Reading a nanobody interface on a beta/gamma crystallin from Bosea

The target is a beta/gamma crystallin from the bacterium Bosea, and the site considered here poses a mixed chemical problem. Greasy and aromatic side chains (Phe22, Phe40, Phe41, Trp98) lie close to positively charged ones (Arg38, Arg69, Arg73), with exposed strand and loop backbone between them. A binder must cover the oily surface, answer the charge, and satisfy backbone groups that would otherwise lose their hydrogen bonds to water. Nothing here was measured at the bench: the structures and the outcomes alike came from a structure prediction model, and whether any of these designs really binds is unknown.

Target sequence: MIKAIYALMLLLAGAQLAQAQFVQPRLNVNAGKATPIRSFFNCQTDAIQAVSGTASHGSISTRQVTQYRCGNRTQRAVVADYTRHPGYRGPDEAFIYWGGNAQIRVHLNVQ

The binder is a nanobody, a single antibody domain that makes contact mainly through three loops, CDR1, CDR2 and CDR3. Residues are numbered sequentially along each chain, not by an antibody scheme.

Starting design: EVQLVESGGGVVQPGGSLRLSCVASRIPVLLLYLAWYRQTPGNQRDWLATIEIIGEASYADSVKGRFTVSRDNAKNTVYLQMNSLRPEDTALYYCRDEDFEYWGQGTLVTVSS

Folding the sequences together gives this model.
């Protein structure tokens, strides 16, 4: 549903708006491993980001990491990982929610 | 694993401009947290800029107003537009996956008269 030019801003109220077109990334996933989709962090505040997600044929989990980011040797981030349901191969779709209102729709191909 | 390849470096005069490219493979740039860094001999790599998933970029004070990052999702590429170049901008420039999967090989920028 995120097809608006300001898709990030759209998620504020759950409204569907004709805003910025958001490219929906596609990701190949190796079966048998948790696959990191993306990390989330704030370069200005180092605040731990609220991240969650769902998938149709798998699950989304999170883990906190600290690594060199933004010129900061100990920048804190949250990584969202995808894990397929046992035995599943084929297309999947995940939604990652960031900051409570923003979301990313990811098309997965579980190989 | 992501693969990153920088290009676009070269020799320019002070006041000139260059655009660097970072092409990613295997993972869409929209899912990556890519940043630009630079390194001069004998020094640590300095963070320059990071592009966020949702449009806004962050810049180090030393380059704010002169450098701009952008993303082309169709080409799976992130750019660093460098304007008003100075001799102190001479460095090896790197594209980096901030999730620590990979640094690119670097592209050299030389600013000299």

In the starting model, the binder's CDR1 placed Pro28 on the target's Pro25, Leu30 on Phe22, and Tyr33 against Phe40 and Phe41. In CDR2, Ile53 and Ile54 both covered Trp98. In CDR3, Glu98 and Asp99 worked around Ser39, Arg69 and Cys70. Each round below made one or two mutations in the working design, meaning the best design so far.

Round 1 changed proline 28 to threonine, in CDR1. The variant ranked level with the working design, which was kept. Pro28 had rested on the target's Pro25; Thr28 made only a glancing contact with Val23. The small greasy contact at this spot probably contributed little to the predicted binding.

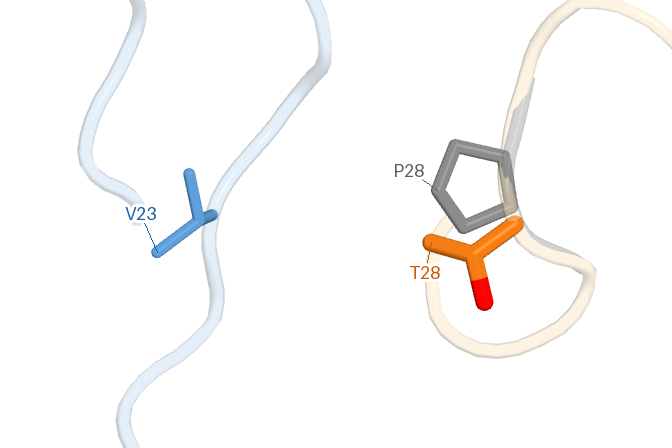
Proline 28 to threonine, with the target's Val23; the old side chain is gray, the new one orange and the target's residues blue. Here and below, any dashes link polar atoms that lie close in one sampled model; the text counts only contacts that most of the models share.

Round 2 turned to another CDR1 residue, with leucine 32 to serine. Again the modelled interface was essentially unchanged, and the working design stayed as it was. Leu32 had no lasting contact with the target, and Ser32 merely brushed Arg38. With so little contact to lose, a swap from greasy to polar would be expected to matter little.

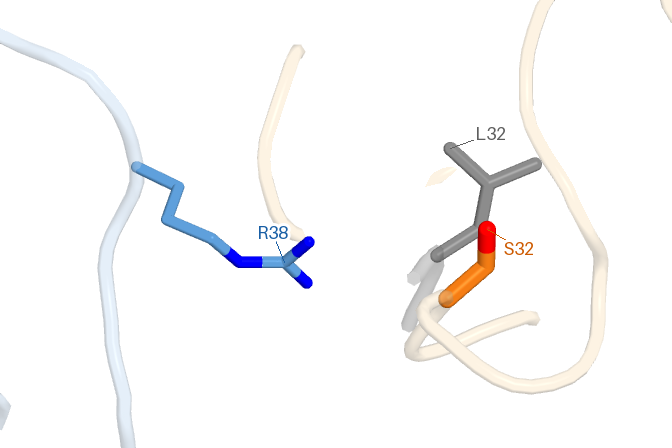
Leucine 32 to serine, with the target's Arg38.

Round 3 made two CDR1 mutations together: proline 28 to methionine and tyrosine 33 to aspartate. The pair scored below the working design and was dropped. Tyr33 had packed on Phe40 and Phe41, and its side chain had hydrogen-bonded to the backbone of Phe41; the model found no reliable placement for the variant. A small charged group is a poor substitute for an aromatic ring between two phenylalanines, which may explain the loss, though the methionine was never tested alone.

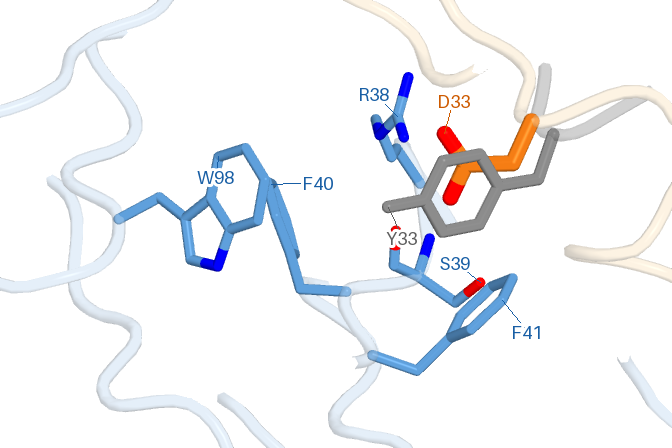
Tyrosine 33 to aspartate, with the target's Arg38, Ser39, Phe40, Phe41 and Trp98.

Round 4 moved to CDR3 and shortened an acid, glutamate 98 to aspartate. The modelled interface deteriorated, so Glu98 remained. That residue had packed on Arg69, hydrogen-bonded to it through its own backbone, and used its side chain to hydrogen-bond to the backbone of Cys70. None of this could be placed with confidence in the variant. The charge was the same, so the acid's shorter reach may have been the difficulty in this particular design.

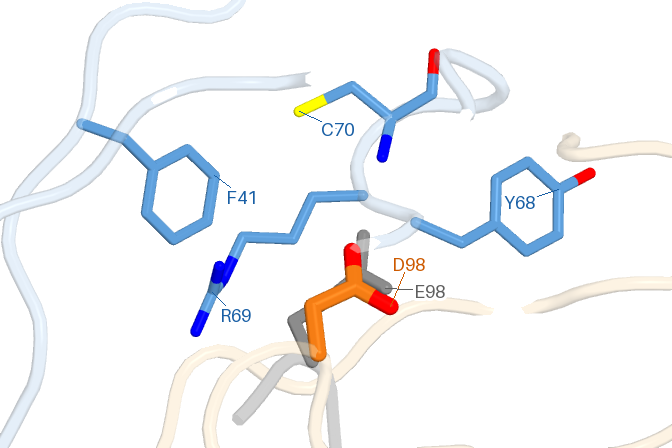
Glutamate 98 to aspartate, with the target's Phe41, Tyr68, Arg69 and Cys70.

Round 5 tested isoleucine 53 to valine, in CDR2. It ranked lower, and the working design did not change. Ile53 had packed on Trp98, whereas the model gave no dependable position for Val53. Both side chains are greasy and they differ by a single carbon, so the contacts do not explain why the cost was so clear.

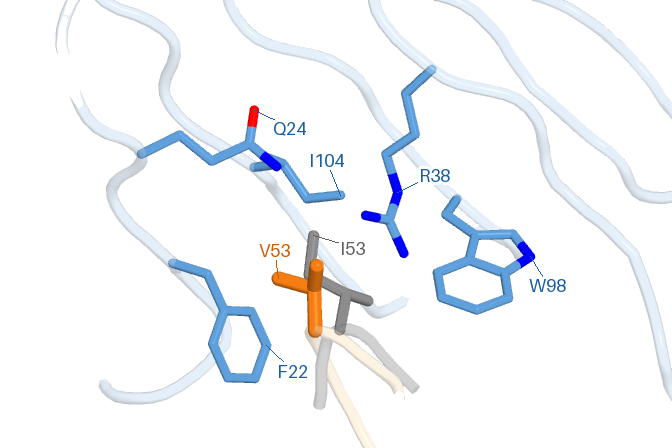
Isoleucine 53 to valine, with the target's Phe22, Gln24, Arg38, Trp98 and Ile104.

Round 6 returned to CDR3 with glutamate 98 to glutamine. This variant also scored below the working design and was set aside. Glutamine is nearly the same size as glutamate but carries no charge, and the contacts with Arg69 and Cys70 were no longer confidently modelled. The likely reason is the loss of a negative charge beside a positively charged arginine.

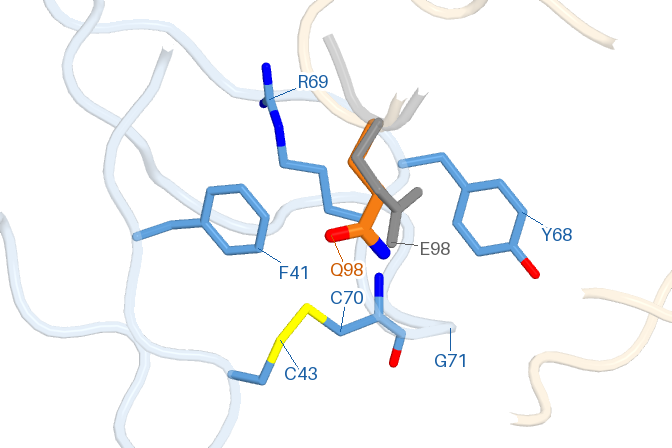
Glutamate 98 to glutamine, with the target's Phe41, Cys43, Tyr68, Arg69, Cys70 and Gly71.

Round 7 exchanged isoleucine 53 for leucine. The two designs came out about even, and isoleucine was retained. Leu53 packed on Trp98 just as Ile53 had. The two side chains contain the same atoms in a different arrangement, so a similar result is unsurprising.

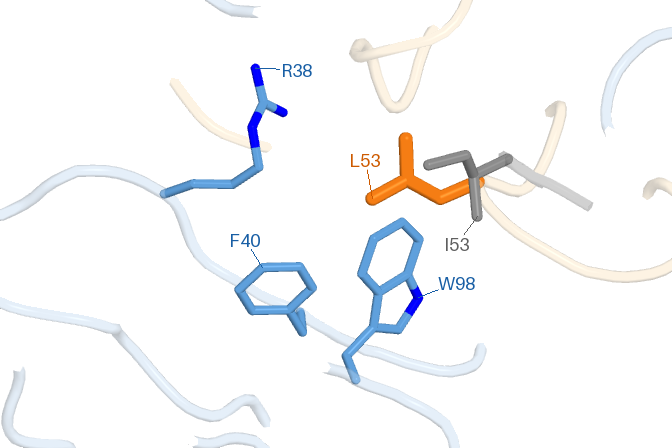
Isoleucine 53 to leucine, with the target's Arg38, Phe40 and Trp98.

Round 8 combined isoleucine 53 to asparagine, in CDR2, with phenylalanine 100 to leucine, in CDR3. The double variant ranked lower and was not carried forward. Neither new side chain had a trustworthy position. Ile53 had covered Trp98, while Phe100 had no steady contact with the target. A polar asparagine facing tryptophan is a plausible cause, but the two mutations cannot be separated.

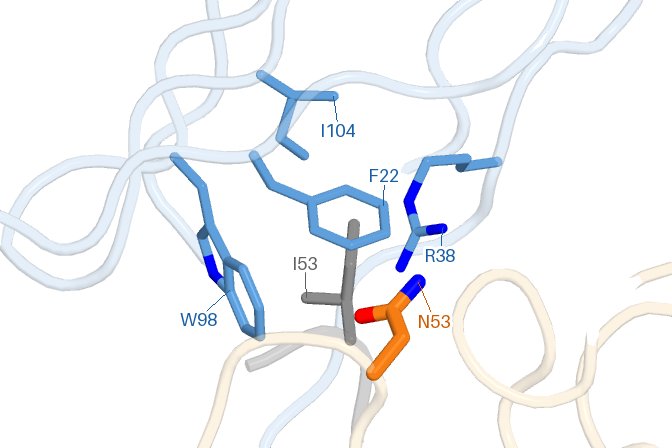
Isoleucine 53 to asparagine, with the target's Phe22, Arg38, Trp98 and Ile104.

Round 9 replaced glutamate 98 with tryptophan. The modelled interface deteriorated, and the glutamate stayed. Its contacts with Arg69 and Cys70 gave way to an uncertain pose. Tryptophan is bulky and uncharged, so it offers nothing to balance the arginine's charge.

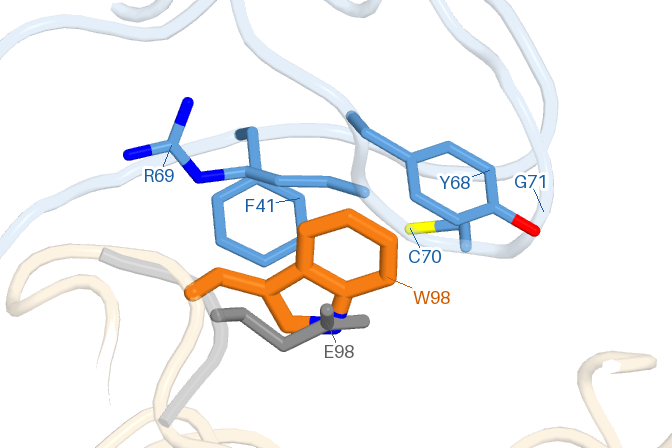
Glutamate 98 to tryptophan, with the target's Phe41, Tyr68, Arg69, Cys70 and Gly71.

Round 10 changed isoleucine 53 to proline. The modelled interface improved, and Pro53 entered the working design. On paper the contact was the same as before, packing on Trp98, so the contact list alone does not account for the gain. Proline's ring often pairs well with tryptophan, which is a possible reason but not a demonstrated one.

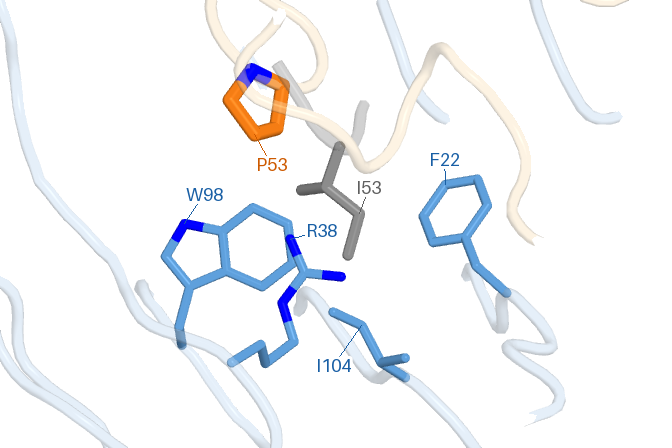
Isoleucine 53 to proline, with the target's Phe22, Arg38, Trp98 and Ile104.

Round 11 changed phenylalanine 100 to arginine, in CDR3. The new version scored above the old one and became the working design. Phe100 had only grazed Ile37, and Arg100 made no steady contact at all, so the improvement does not come from a visible new interaction. Perhaps a charged side chain simply suits a position largely out of contact better than an exposed greasy ring does.

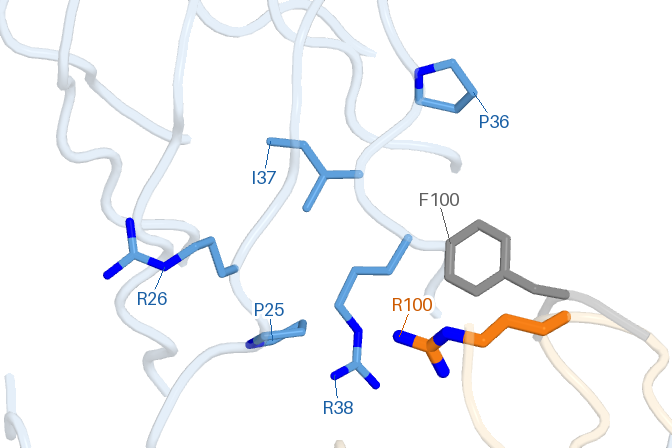
Phenylalanine 100 to arginine, with the target's Pro25, Arg26, Pro36, Ile37 and Arg38.

Round 12 paired isoleucine 54 to tyrosine, in CDR2, with aspartate 99 to glutamate, in CDR3. Together they ranked higher, and both were carried forward. Ile54 had packed on Phe22 and Trp98; Tyr54 kept those contacts, added Ala102, and hydrogen-bonded through its side chain to the backbone of Gln103. Glu99 kept the packing on Arg38 and Ser39 and the side-chain bond to the backbone of Ser39. It gained a salt bridge with Arg38 and a hydrogen bond from its own backbone to Arg69, but gave up a bond to the side chain of Ser39. Both changes add plausible interactions, and the result does not say how much each contributed.

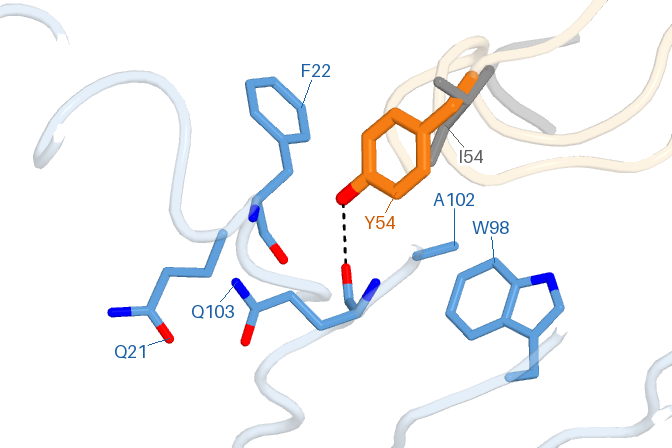
Isoleucine 54 to tyrosine, with the target's Gln21, Phe22, Trp98, Ala102 and Gln103.

Round 13 tried glutamate 98 to aspartate once more, now in the updated design. This time the modelled interface improved, and Asp98 was adopted. It reproduced every contact of Glu98: packing on Phe41 and Arg69, the backbone hydrogen bond to Arg69, and the side-chain bond to the backbone of Cys70. Elsewhere, Pro28 and Leu31 now packed on Gln21, and Tyr37 on Gly71. The same mutation had failed in round 4, so its effect evidently depends on the surrounding design; the contacts do not show which earlier change made the difference.

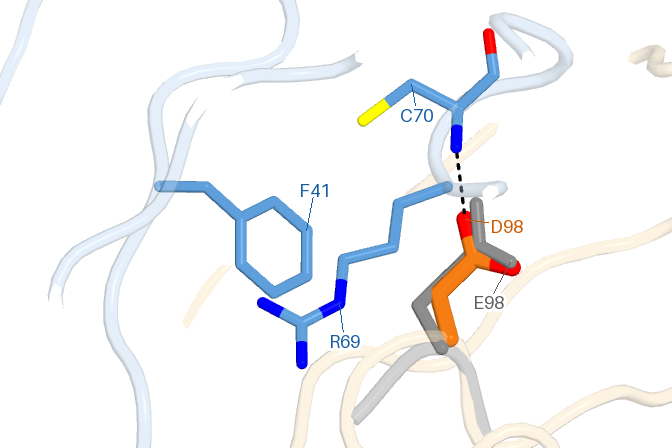
Glutamate 98 to aspartate in the updated design, with the target's Phe41, Arg69 and Cys70.

Round 14 made tyrosine 54 to isoleucine and glutamate 99 to valine together. The variant ranked far lower, and the working design was kept. Tyr54 had packed on Phe22, Trp98, Ala102 and Gln103, and Glu99 had held its salt bridge with Arg38; neither replacement could be placed reliably. Valine cannot pair with an arginine's charge, and isoleucine cannot make tyrosine's side-chain hydrogen bond. Either loss could have contributed, and the pair leaves them unseparated.

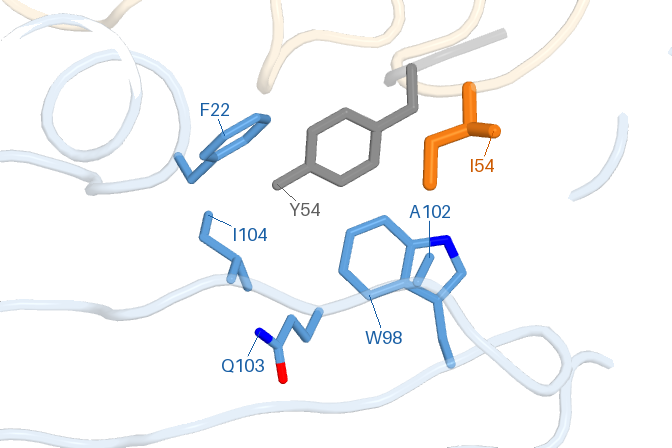
Tyrosine 54 to isoleucine, with the target's Phe22, Trp98, Ala102, Gln103 and Ile104.

Round 15 joined proline 28 to glutamate, in CDR1, with glutamate 101 to aspartate, in CDR3. The result scored below the working design, which stayed in place. Glu28 moved from Gln21 onto Phe22, while Leu30 and Leu31 lost their packing on Phe22, and Leu31 also lost Val23. Asp101 lost the faint contacts Glu101 had made with Gln67, Tyr68 and Arg69. A charged group beside Phe22 may have disturbed the greasy contacts there, though the second mutation could also have played a part.

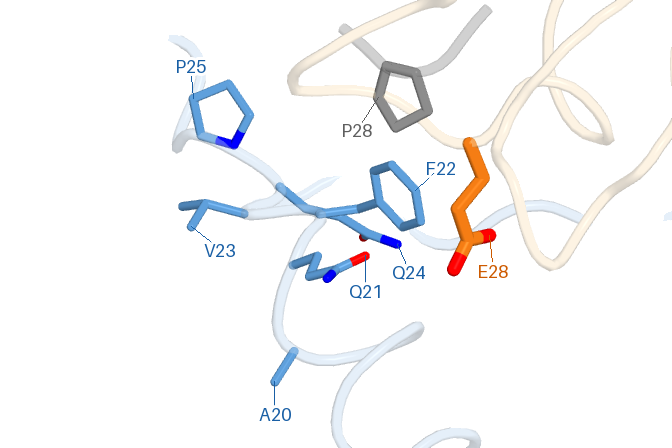
Proline 28 to glutamate, with the target's Ala20, Gln21, Phe22, Val23, Gln24 and Pro25.

Round 16 put tryptophan at position 98 again, this time in place of aspartate. The modelled interface deteriorated sharply, and Asp98 was kept. The model no longer gave a confident account of the contacts with Phe41, Arg69 and Cys70. As in round 9, a large neutral side chain had replaced an acid next to Arg69, and the same loss of charge is the likeliest reason.

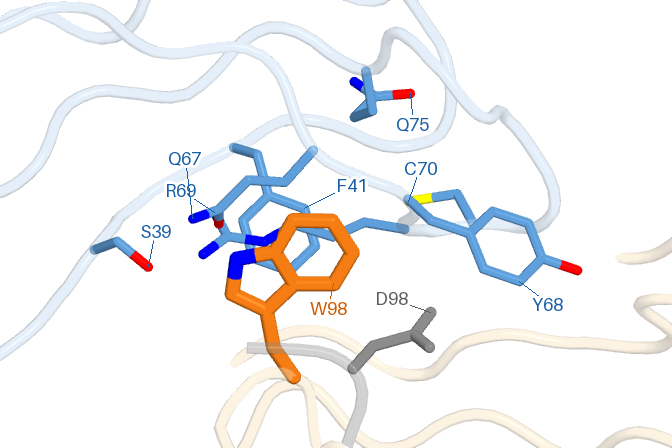
Aspartate 98 to tryptophan, with the target's Ser39, Phe41, Gln67, Tyr68, Arg69, Cys70 and Gln75.

Round 17 changed leucine 30 to isoleucine, in CDR1. The variant was on a par with the working design, and leucine stayed. Ile30 still packed on Phe22, as expected of a greasy side chain of equal size. The packing of Pro28 and Leu31 on Gln21, and of Tyr37 on Gly71, disappeared without a change in rank. Those contacts, which had appeared in round 13, are therefore unlikely to carry much weight in the prediction.

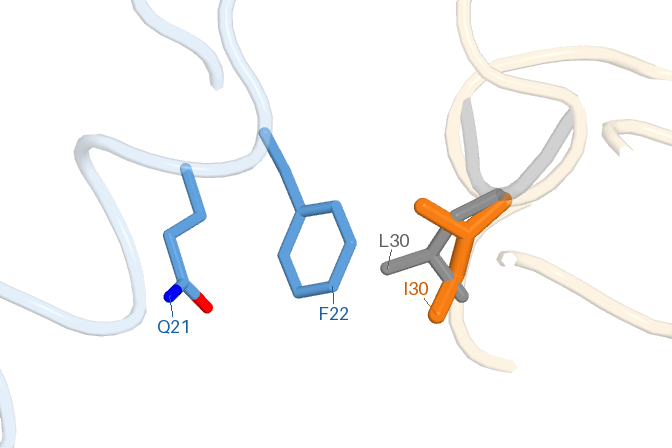
Leucine 30 to isoleucine, with the target's Gln21 and Phe22.

Round 18 changed glutamate 99 to arginine, in CDR3. It ranked far below the working design and was rejected. Glu99 had formed a salt bridge with Arg38, a side-chain bond to the backbone of Ser39 and a backbone bond to Arg69, and Arg99 had no reliable pose. Reversing the charge beside two target arginines would be expected to cause repulsion.

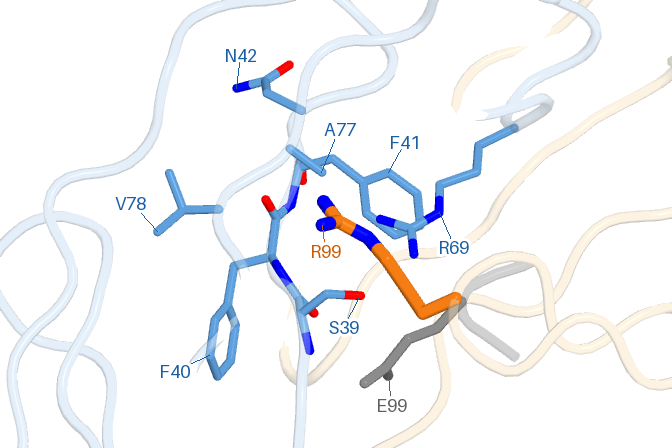
Glutamate 99 to arginine, with the target's Ser39, Phe40, Phe41, Asn42, Arg69, Ala77 and Val78.

That was the last round. The overall best was the design reached in round 13, carrying Pro53, Tyr54, Asp98, Glu99 and Arg100, and it ranked far above the start.

Final design: EVQLVESGGGVVQPGGSLRLSCVASRIPVLLLYLAWYRQTPGNQRDWLATIEPYGEASYADSVKGRFTVSRDNAKNTVYLQMNSLRPEDTALYYCRDDEREYWGQGTLVTVSS

In its predicted interface, which the model holds with confidence, Leu30, Leu31 and Tyr54 gather around Phe22, Pro53 and Tyr54 cover Trp98, and Tyr33 sits on Phe40 and Phe41. Asp98 and Glu99 serve Arg69, Arg38 and the nearby backbone. One blemish remains: Arg100 lies close to Arg38, a target residue of like charge.

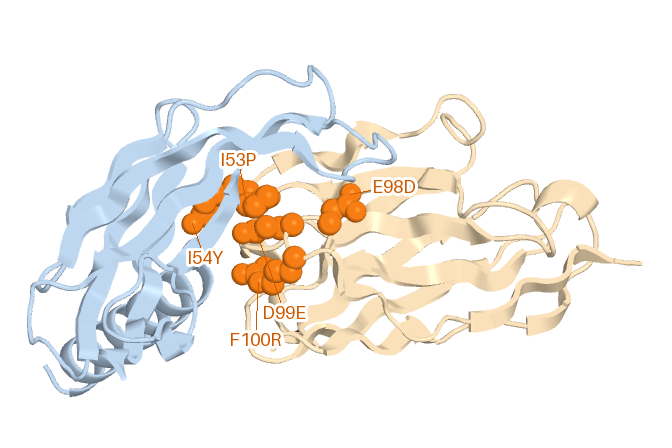
The whole final complex, with the target in pale blue, the binder in pale orange and the side chains that differ from the start as orange spheres.

What does this target want from a binder? The predictions favor an acid at position 98, beside Arg69: glutamine and tryptophan both lost there, while the choice between glutamate and aspartate depended on the rest of the design. They also favor an acid at position 99. Glutamate, which pairs with Arg38, is in the best design, though it arrived together with Tyr54; arginine there was heavily penalized, and valine failed badly as part of a pair.

Over Trp98, position 53 favors proline, with leucine and isoleucine about equal behind it. Greasiness alone is not enough, since valine ranked lower, and asparagine lost in a double change. Position 54 appears to suit tyrosine, which offers both an aromatic ring and a hydrogen bond, but it was never tested apart from changes at position 99. Tyr33 looks worth keeping between the two phenylalanines, on the evidence of one paired loss.

Other positions are more forgiving. Threonine at 28, serine at 32 and isoleucine at 30 changed little, and arginine at 100 was preferred to phenylalanine without any clear contact to explain it. Above all, the predictions advise against removing or reversing negative charge near Arg38 and Arg69, and they urge caution about placing charge among the greasy contacts around Phe22, Phe40 and Phe41. Round 13 adds a general lesson: a mutation that fails in one design can be worth trying again after its surroundings change.